The target is a bacterial cupin type-1 domain-containing protein, possibly just one domain of it.

Target sequence: MNQPLKISLNSQNSFKLKDLTMKLSESEAFFDGNTEVHFHFSDLYMVISGKATVIIGNKFTGGVEIEDGEIRNCKIENPVKYEIKKGDLLLIPAGFAHKVKTGRFKFMQFVIKIPYGEVI

Starting nanobody, numbered sequentially along the chain: QVQLVESGGGLVQAGGSLRLSCGASGTTVSFNYMGWYRQASGKQRELVASIFRRISENYADSVKGRFTISRDNAKNTVYLQMNSLKPEDTAVYYCKALELRLGRSSTYWGQGTQVTVSS

Here is the predicted structure of the unmutated complex.
Amino acid sequence: MNQPLKISLNSQNSFKLKDLTMKLSESEAFFDGNTEVHFHFSDLYMVISGKATVIIGNKFTGGVEIEDGEIRNCKIENPVKYEIKKGDLLLIPAGFAHKVKTGRFKFMQFVIKIPYGEVI
Amino acid sequence: QVQLVESGGGLVQAGGSLRLSCGASGTTVSFNYMGWYRQASGKQRELVASIFRRISENYADSVKGRFTISRDNAKNTVYLQMNSLKPEDTAVYYCKALELRLGRSSTYWGQGTQVTVSS
């Protein structure tokens, strides 16, 4: 029997809801994040407050695989910038290199990690 | 059971070429990700080249311009064309594949093939 579930978000928790991992992500002003690639899931960003620039490319060079399917510190080839702010959603497909940069204000977003496969 | 088998390794002189192949058995499903990794003696395994679906290829800086990854989905096979080989390319080369399914993912590794590049 399923029951109602209330989750109060903070920066110290993540939740799994069946196959989804969800977390709150907070970034300080003038944050310049490391480049990341995830092969096992897509990232869905939902901006709660502030704004950020997300730099994305489907091609990358170098980097270190810190665990299965997780690349860090690669160089993004032909990057595209996405400005996101409160009310925006950004889907970053598995295999895309991306990084987050903030300006003068703190930035907060909800991140959903969506594992997927295709079943026909 | 899915199995990955590498072939095409061997001894080659510097400046030479080799073509590695990695065939998958136990499935006819195309993998979302296939990649080549290498491990030189005393070092950690590193990503050499990867191909994601049919839309992107990635290369380590040290091999860009010399190595080419490709795949043949009909044969469920991934290739690594290695040109202008250097002694620094000497390593055991491993094939890796990721299978993404709704609600889970699986990682498969080959057993590796030795590539030795002599001066």

All structures and binding effects here come from prediction, and none was measured in a laboratory.

## Variant 1: F52L/Y59R

As a variant of the starting design, F52L/Y59R was a weaker predicted binder. In CDR2, F52 had packed against target F39, A94 and G95, while the backbone of Y59 hydrogen-bonded to that of target G62. The variant could not be placed confidently, so neither mutation could be singled out.

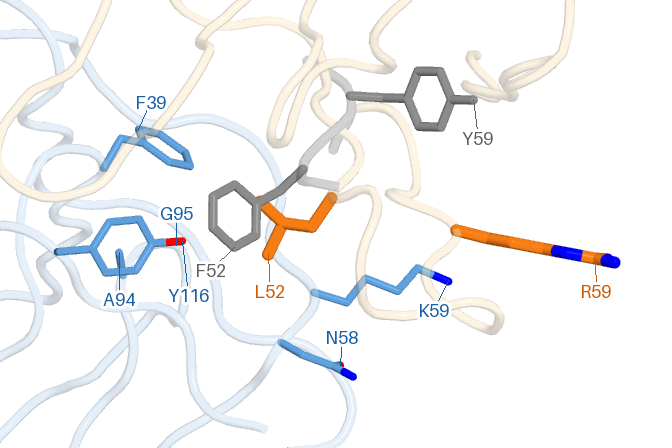
F52L/Y59R near target F39, K59, A94 and G95, with old side chains gray, new ones orange and target residues blue. Each close-up shows one of several predicted models, with close polar atoms joined by dashes; the text follows the consensus of the predictions, so the two can differ.

## Variant 2: Y33D/F52L/R53W/N58T

The predicted binding verdict on Y33D/F52L/R53W/N58T: worsened. Y33 in CDR1 and F52 had both leaned on target F39, R53 had paired with target E118, and binder N58 had rested on target F60. No reliable pose emerged. Removing two aromatic rings and a salt bridge together may have cost too much.

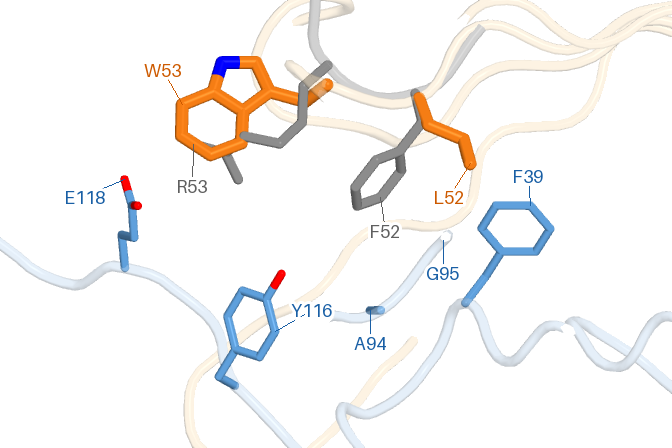
R53W and F52L laid onto the earlier pose, near target F39, A94 and E118.

## Variant 3: Y33I/R101Q/G103H

What Y33I/R101Q/G103H did, basically, was reduce predicted binding. In CDR3, R101 had only grazed target Y116 and G117, and G103 target D19. Y33's packing on target F39 was the one substantial contact at stake, but with the pose uncertain, the cause stayed open.

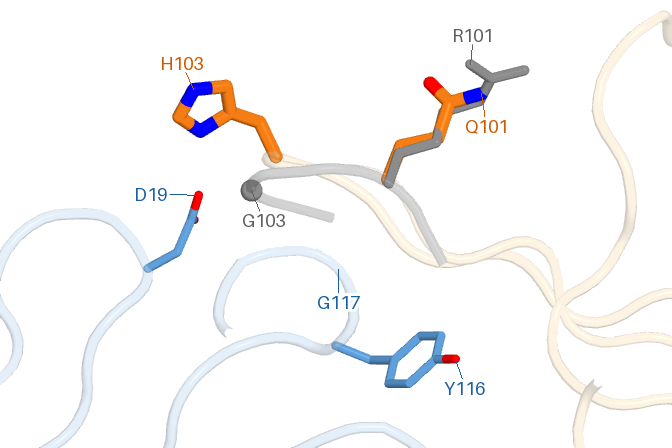
G103H and R101Q near target D19, Y116 and G117.

## Variant 4: F52S/K96R/L102H

F52S/K96R/L102H made for a weaker binder in the model. K96 in CDR3 had formed salt bridges with target E65 and D68, and L102 had brushed target Y116 and G117. No dependable pose was found. Arginine preserves the charge, so shrinking F52 to a small polar serine beside target F39 seemed the likelier problem.

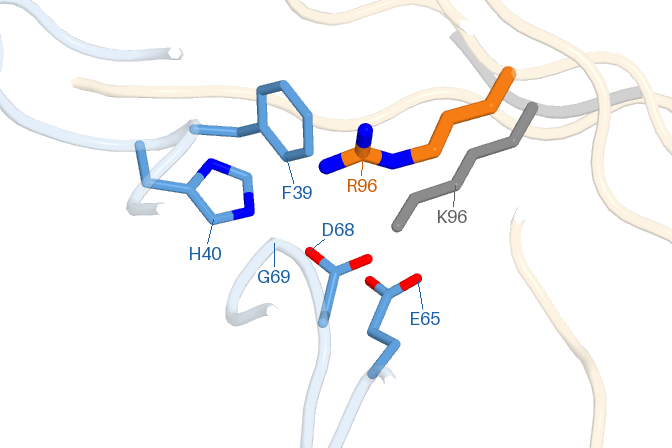
K96R near target H40, E65 and D68.

## Variant 5: S56A/N58G

The computed verdict on S56A/N58G: greatly improved. In CDR2, S56 gave up a hydrogen bond to the backbone of target N58, and alanine instead packed against target N58, G95 and F96. Binder G58 hardly touched target F60, where asparagine had packed.

Nearby, I55 and E57 gained backbone hydrogen bonds to target N58, and S50 reached target F39, although T107 stopped packing on target D68. The smaller residues probably let CDR2 lie closer along the target's backbone. The pair shared the credit, and this became the working design.

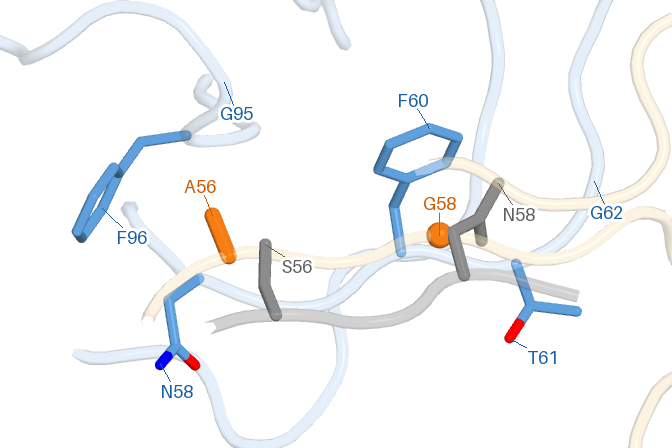
S56A/N58G near target N58, F60, G95 and F96.

## Variant 6: I55N/G58R/K96T/S105K

I55N/G58R/K96T/S105K cut predicted binding sharply, leaving no trustworthy pose. I55 had packed on target F96 and bonded to target N58 through the backbone, and S105 had hydrogen-bonded to target H40. Threonine could not replace K96's salt bridges, and arginine at 58 may have crowded target F60.

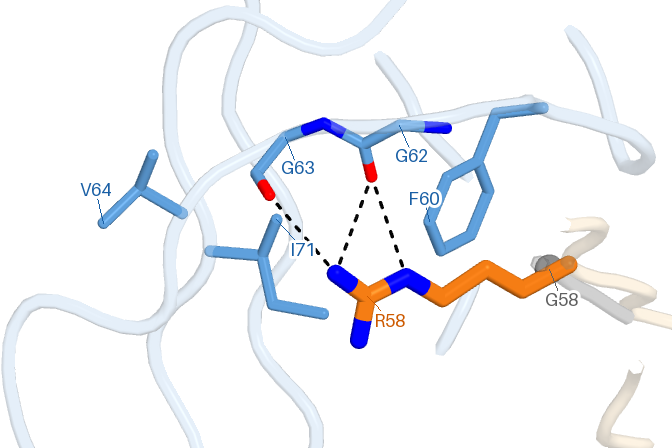
G58R near target F60, G62 and I71.

## Variant 7: K96R/L100P/S105G/T107P

As a variant of the working design, K96R/L100P/S105G/T107P was predicted to bind about equally well. R96 kept the salt bridges to target E65 and D68, suggesting that either positive side chain serves. The other CDR3 mutations gave up packing on target Y116 and hydrogen bonds to target H40 and D68, and R53 lost target E118. New packing by F52 on target Y116 and L102 on target P115 perhaps compensated. The mutations were not kept.

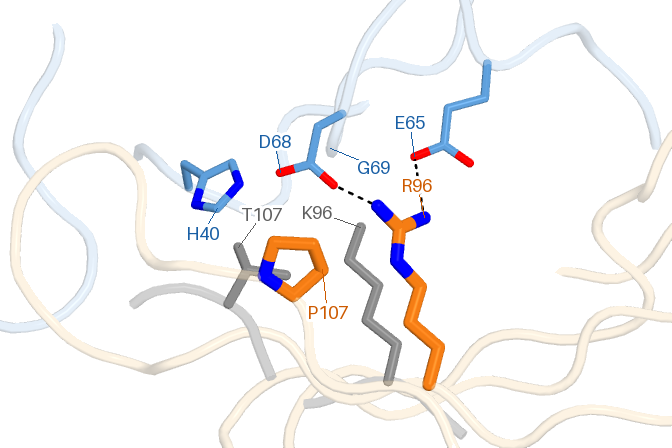
K96R and T107P near target H40, E65 and D68.

## Variant 8: E57H/G58W

The predicted verdict on E57H/G58W: much worsened, with no credible pose. E57 had packed on target K59 and paired backbone to backbone with target N58 and F60. Histidine can make the same backbone bonds, so the bulk of tryptophan at 58, right beside that pairing, was the more plausible cause.

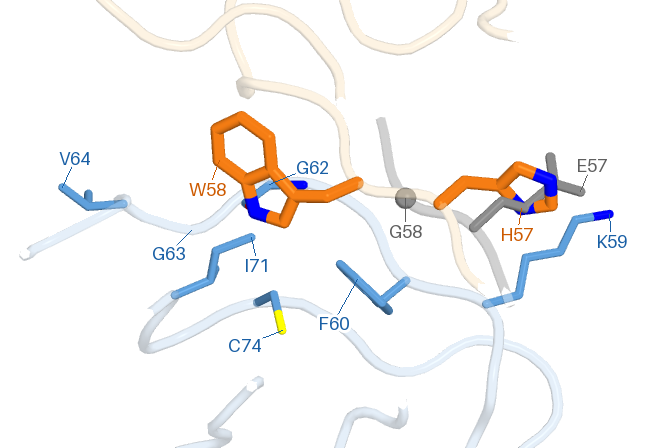
E57H/G58W near target K59, F60 and I71.

## Variant 9: S50L/F52H/Y59L

What S50L/F52H/Y59L did was leave predicted binding about as it was. L50 added target I71 to its contact with target F39, and H52 lay against target F39 and A94 rather than A94 and G95. L59 retained the backbone bonds to target F60 and G62, which evidently did not require tyrosine. Elsewhere, gains at target G62 and Y116 came with losses at F39, H40 and F60. The working design stayed.

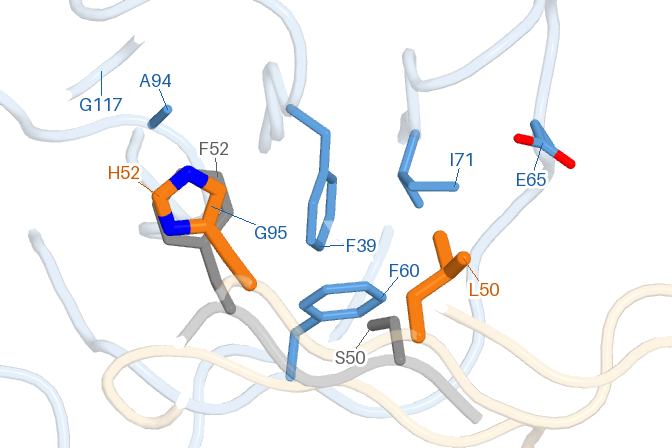
F52H and S50L near target F39, I71, A94 and G95.

## Variant 10: G58Y/Y59R/L102N/S105D

G58Y/Y59R/L102N/S105D was a far weaker predicted binder and had no convincing pose. L102's contacts had been marginal, and S105 had bonded to target H40. Suspicion fell mainly on another large side chain at 58, next to Y59's backbone bonds, though Y59R had also appeared in a variant that lost its pose.

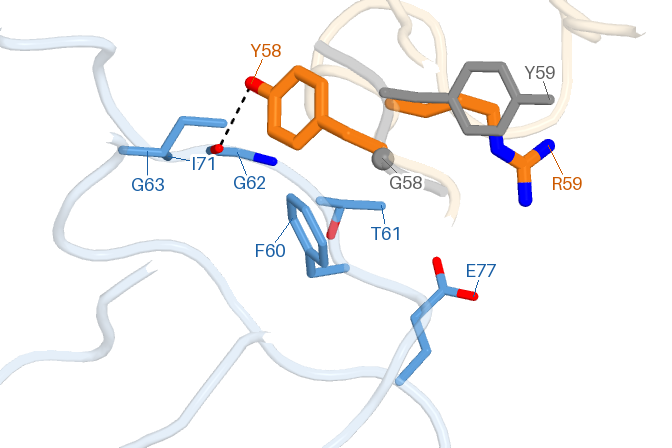
G58Y and Y59R near target F60, T61, G62 and E77.

## Variant 11: R101G/L102I/R104G

The modelled verdict on R101G/L102I/R104G: improved. Neither CDR3 arginine had held the target firmly, and the glycines made only glancing contacts. However, I102 packed on target Y116, which leucine had merely skimmed, and G103 gained a backbone hydrogen bond to target D19. A more flexible loop may have settled more easily here. All three mutations entered the working design.

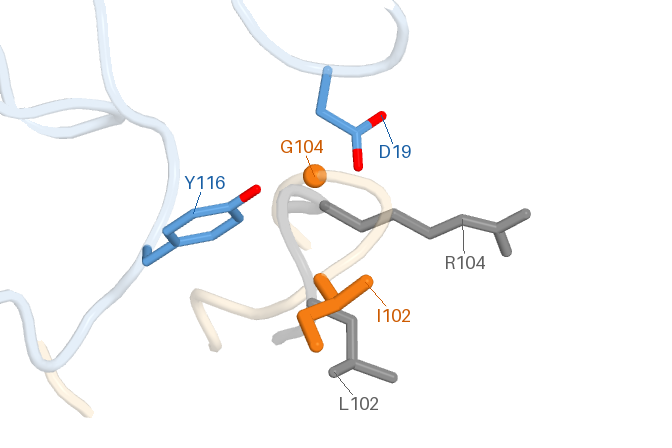
L102I and R104G near target D19 and Y116.

## Variant 12: I55L/L98E

I55L/L98E reduced predicted binding. L55 preserved the backbone bond to target N58. In CDR3, L98 had packed on target F39 and H40, whereas glutamate hydrogen-bonded to H40, lost F39 and put negative charge near target D68. S105 also lost its bond to H40. Lost hydrophobic contact and charge repulsion probably outweighed the new bond.

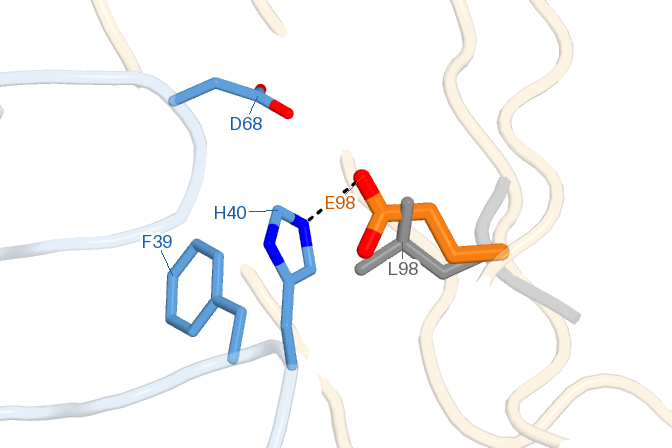
L98E near target F39, H40 and D68.

## Variant 13: N32K/F52L/L98N/G104D

N32K/F52L/L98N/G104D was predicted to be a weaker binder than the working design. K32 in CDR1 reached target Y116, and L52 kept phenylalanine's contacts with target F39, A94 and G95. But N98 held only target H40, D104 made no lasting contact, and I102 came off target Y116. Once again, a polar residue at 98 had lost target F39, a plausible contributor even without a charge.

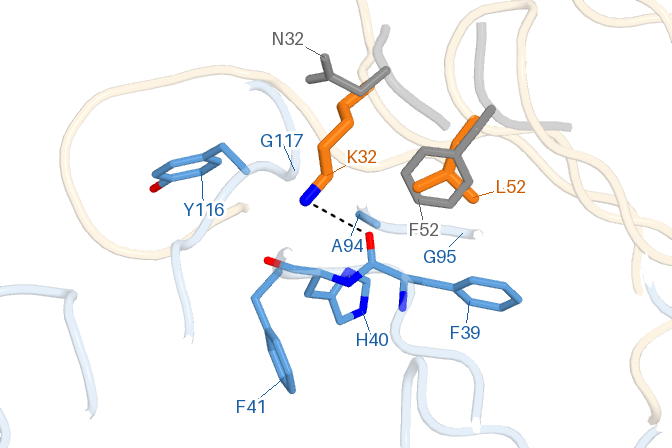
F52L and N32K near target F39, A94, G95 and Y116.

## Variant 14: Y33M/I55G/L100K/G103R

The computed verdict on Y33M/I55G/L100K/G103R: improved. M33 packed on target F39 as tyrosine had. K100 stayed on target Y116 and G117 but left H40, while G55 and R103 lost backbone bonds to target N58 and D19, respectively.

Those contacts alone did not explain the gain. It may have come from elsewhere: R54 formed a salt bridge with target E118, N32 packed on target G117, and framework L47 reached target F39. All four mutations were carried forward.

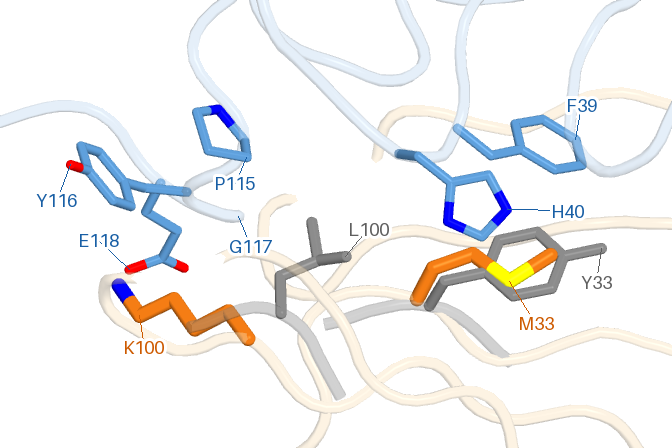
L100K and Y33M near target F39, H40, Y116 and G117.

## Variant 15: S50Q/F52D/A56P

What S50Q/F52D/A56P did was weaken predicted binding severely. Q50 added packing on target F60, but P56 lost target G95, and D52 abandoned target F39, A94 and G95 to hydrogen-bond with target Y116. Both R53 and R54 lost their salt bridges to target E118. Aspartate likely suited the nonpolar patch poorly and may have disturbed the neighbouring arginines.

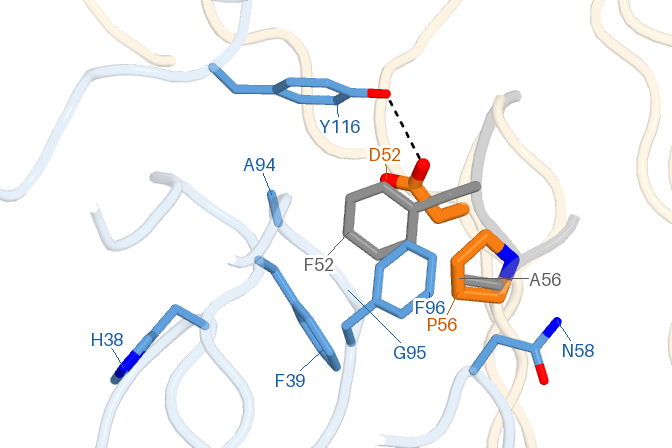
F52D and A56P near target F39, G95, F96 and Y116.

## Variant 16: F52Y/E57P/G58R

F52Y/E57P/G58R was a much weaker binder in the model, with no reliable placement. Tyrosine added a hydroxyl to the ring facing target F39, A94 and G95. More suspect were proline, which lacks the backbone NH that helps position 57 pair with target N58 and F60, and arginine at 58.

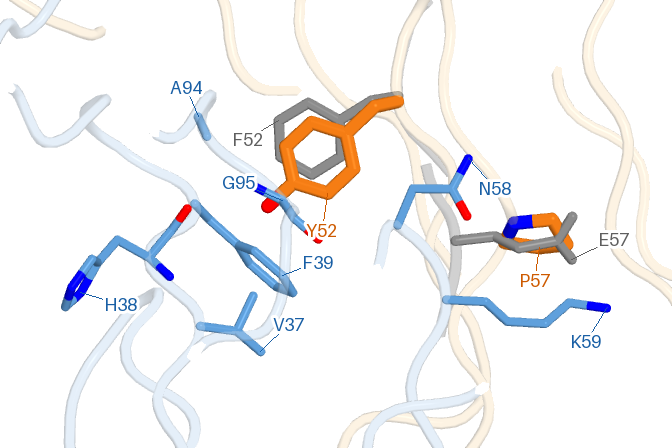
F52Y and E57P laid onto the earlier pose, near target F39, N58, K59 and G95.

## Variant 17: G58K/G104S

The predicted verdict on G58K/G104S: much worsened, and the pose was again unresolved. G104 had only brushed target D19 and P115. G58K was the stronger suspect, since every large replacement for that glycine had accompanied a lost pose, though none was tried alone.

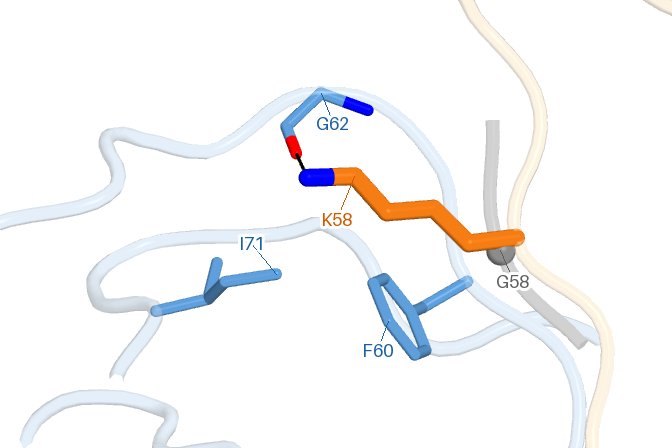
G58K near target F60, G62 and I71.

## What this target wants

The best design was variant 14, which included the mutations from variants 5 and 11. It had a confidently modelled interface and far better predicted binding than the start.

Final sequence: QVQLVESGGGLVQAGGSLRLSCGASGTTVSFNMMGWYRQASGKQRELVASIFRRGAEGYADSVKGRFTISRDNAKNTVYLQMNSLKPEDTAVYYCKALEKGIRGSSTYWGQGTQVTVSS

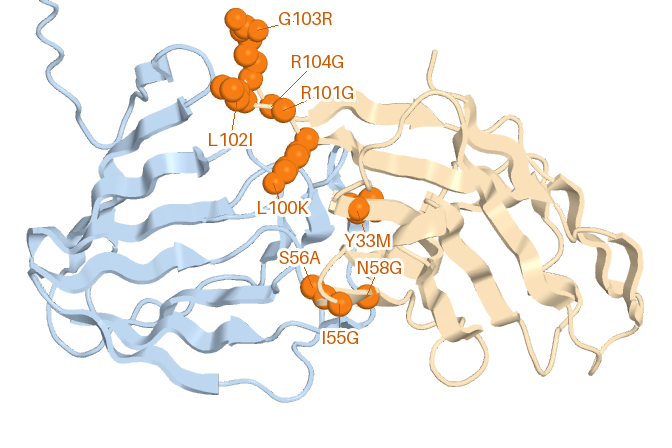
The whole final complex, with the target pale blue, the binder pale orange and side chains that differ from the start as orange spheres.

The predictions favor a CDR2 that lies close to the target, with binder 57 and 59 bonding backbone to backbone with target N58, F60 and G62. Alanine at 56 and glycine at 58 together brought the one large gain.

They also favor mostly nonpolar cover for target F39, supplied by binder M33, L47, F52 and L98. Leucine or histidine at 52 could keep that contact, but polar residues at 98 did not.

Around this patch, the preferred design matched target acids with positive side chains: R53 and R54 for E118, K64 for E77, and K96 for D68, where arginine also fitted. Framework Y37 hydrogen-bonded to target E65. The CDR3 tip was more tolerant, with K100 resting on target Y116 and G117.

The predictions argue against bulk at binder 58 and polar residues at 98, and more tentatively against proline at 57, serine or aspartate at 52, and arginine at 59.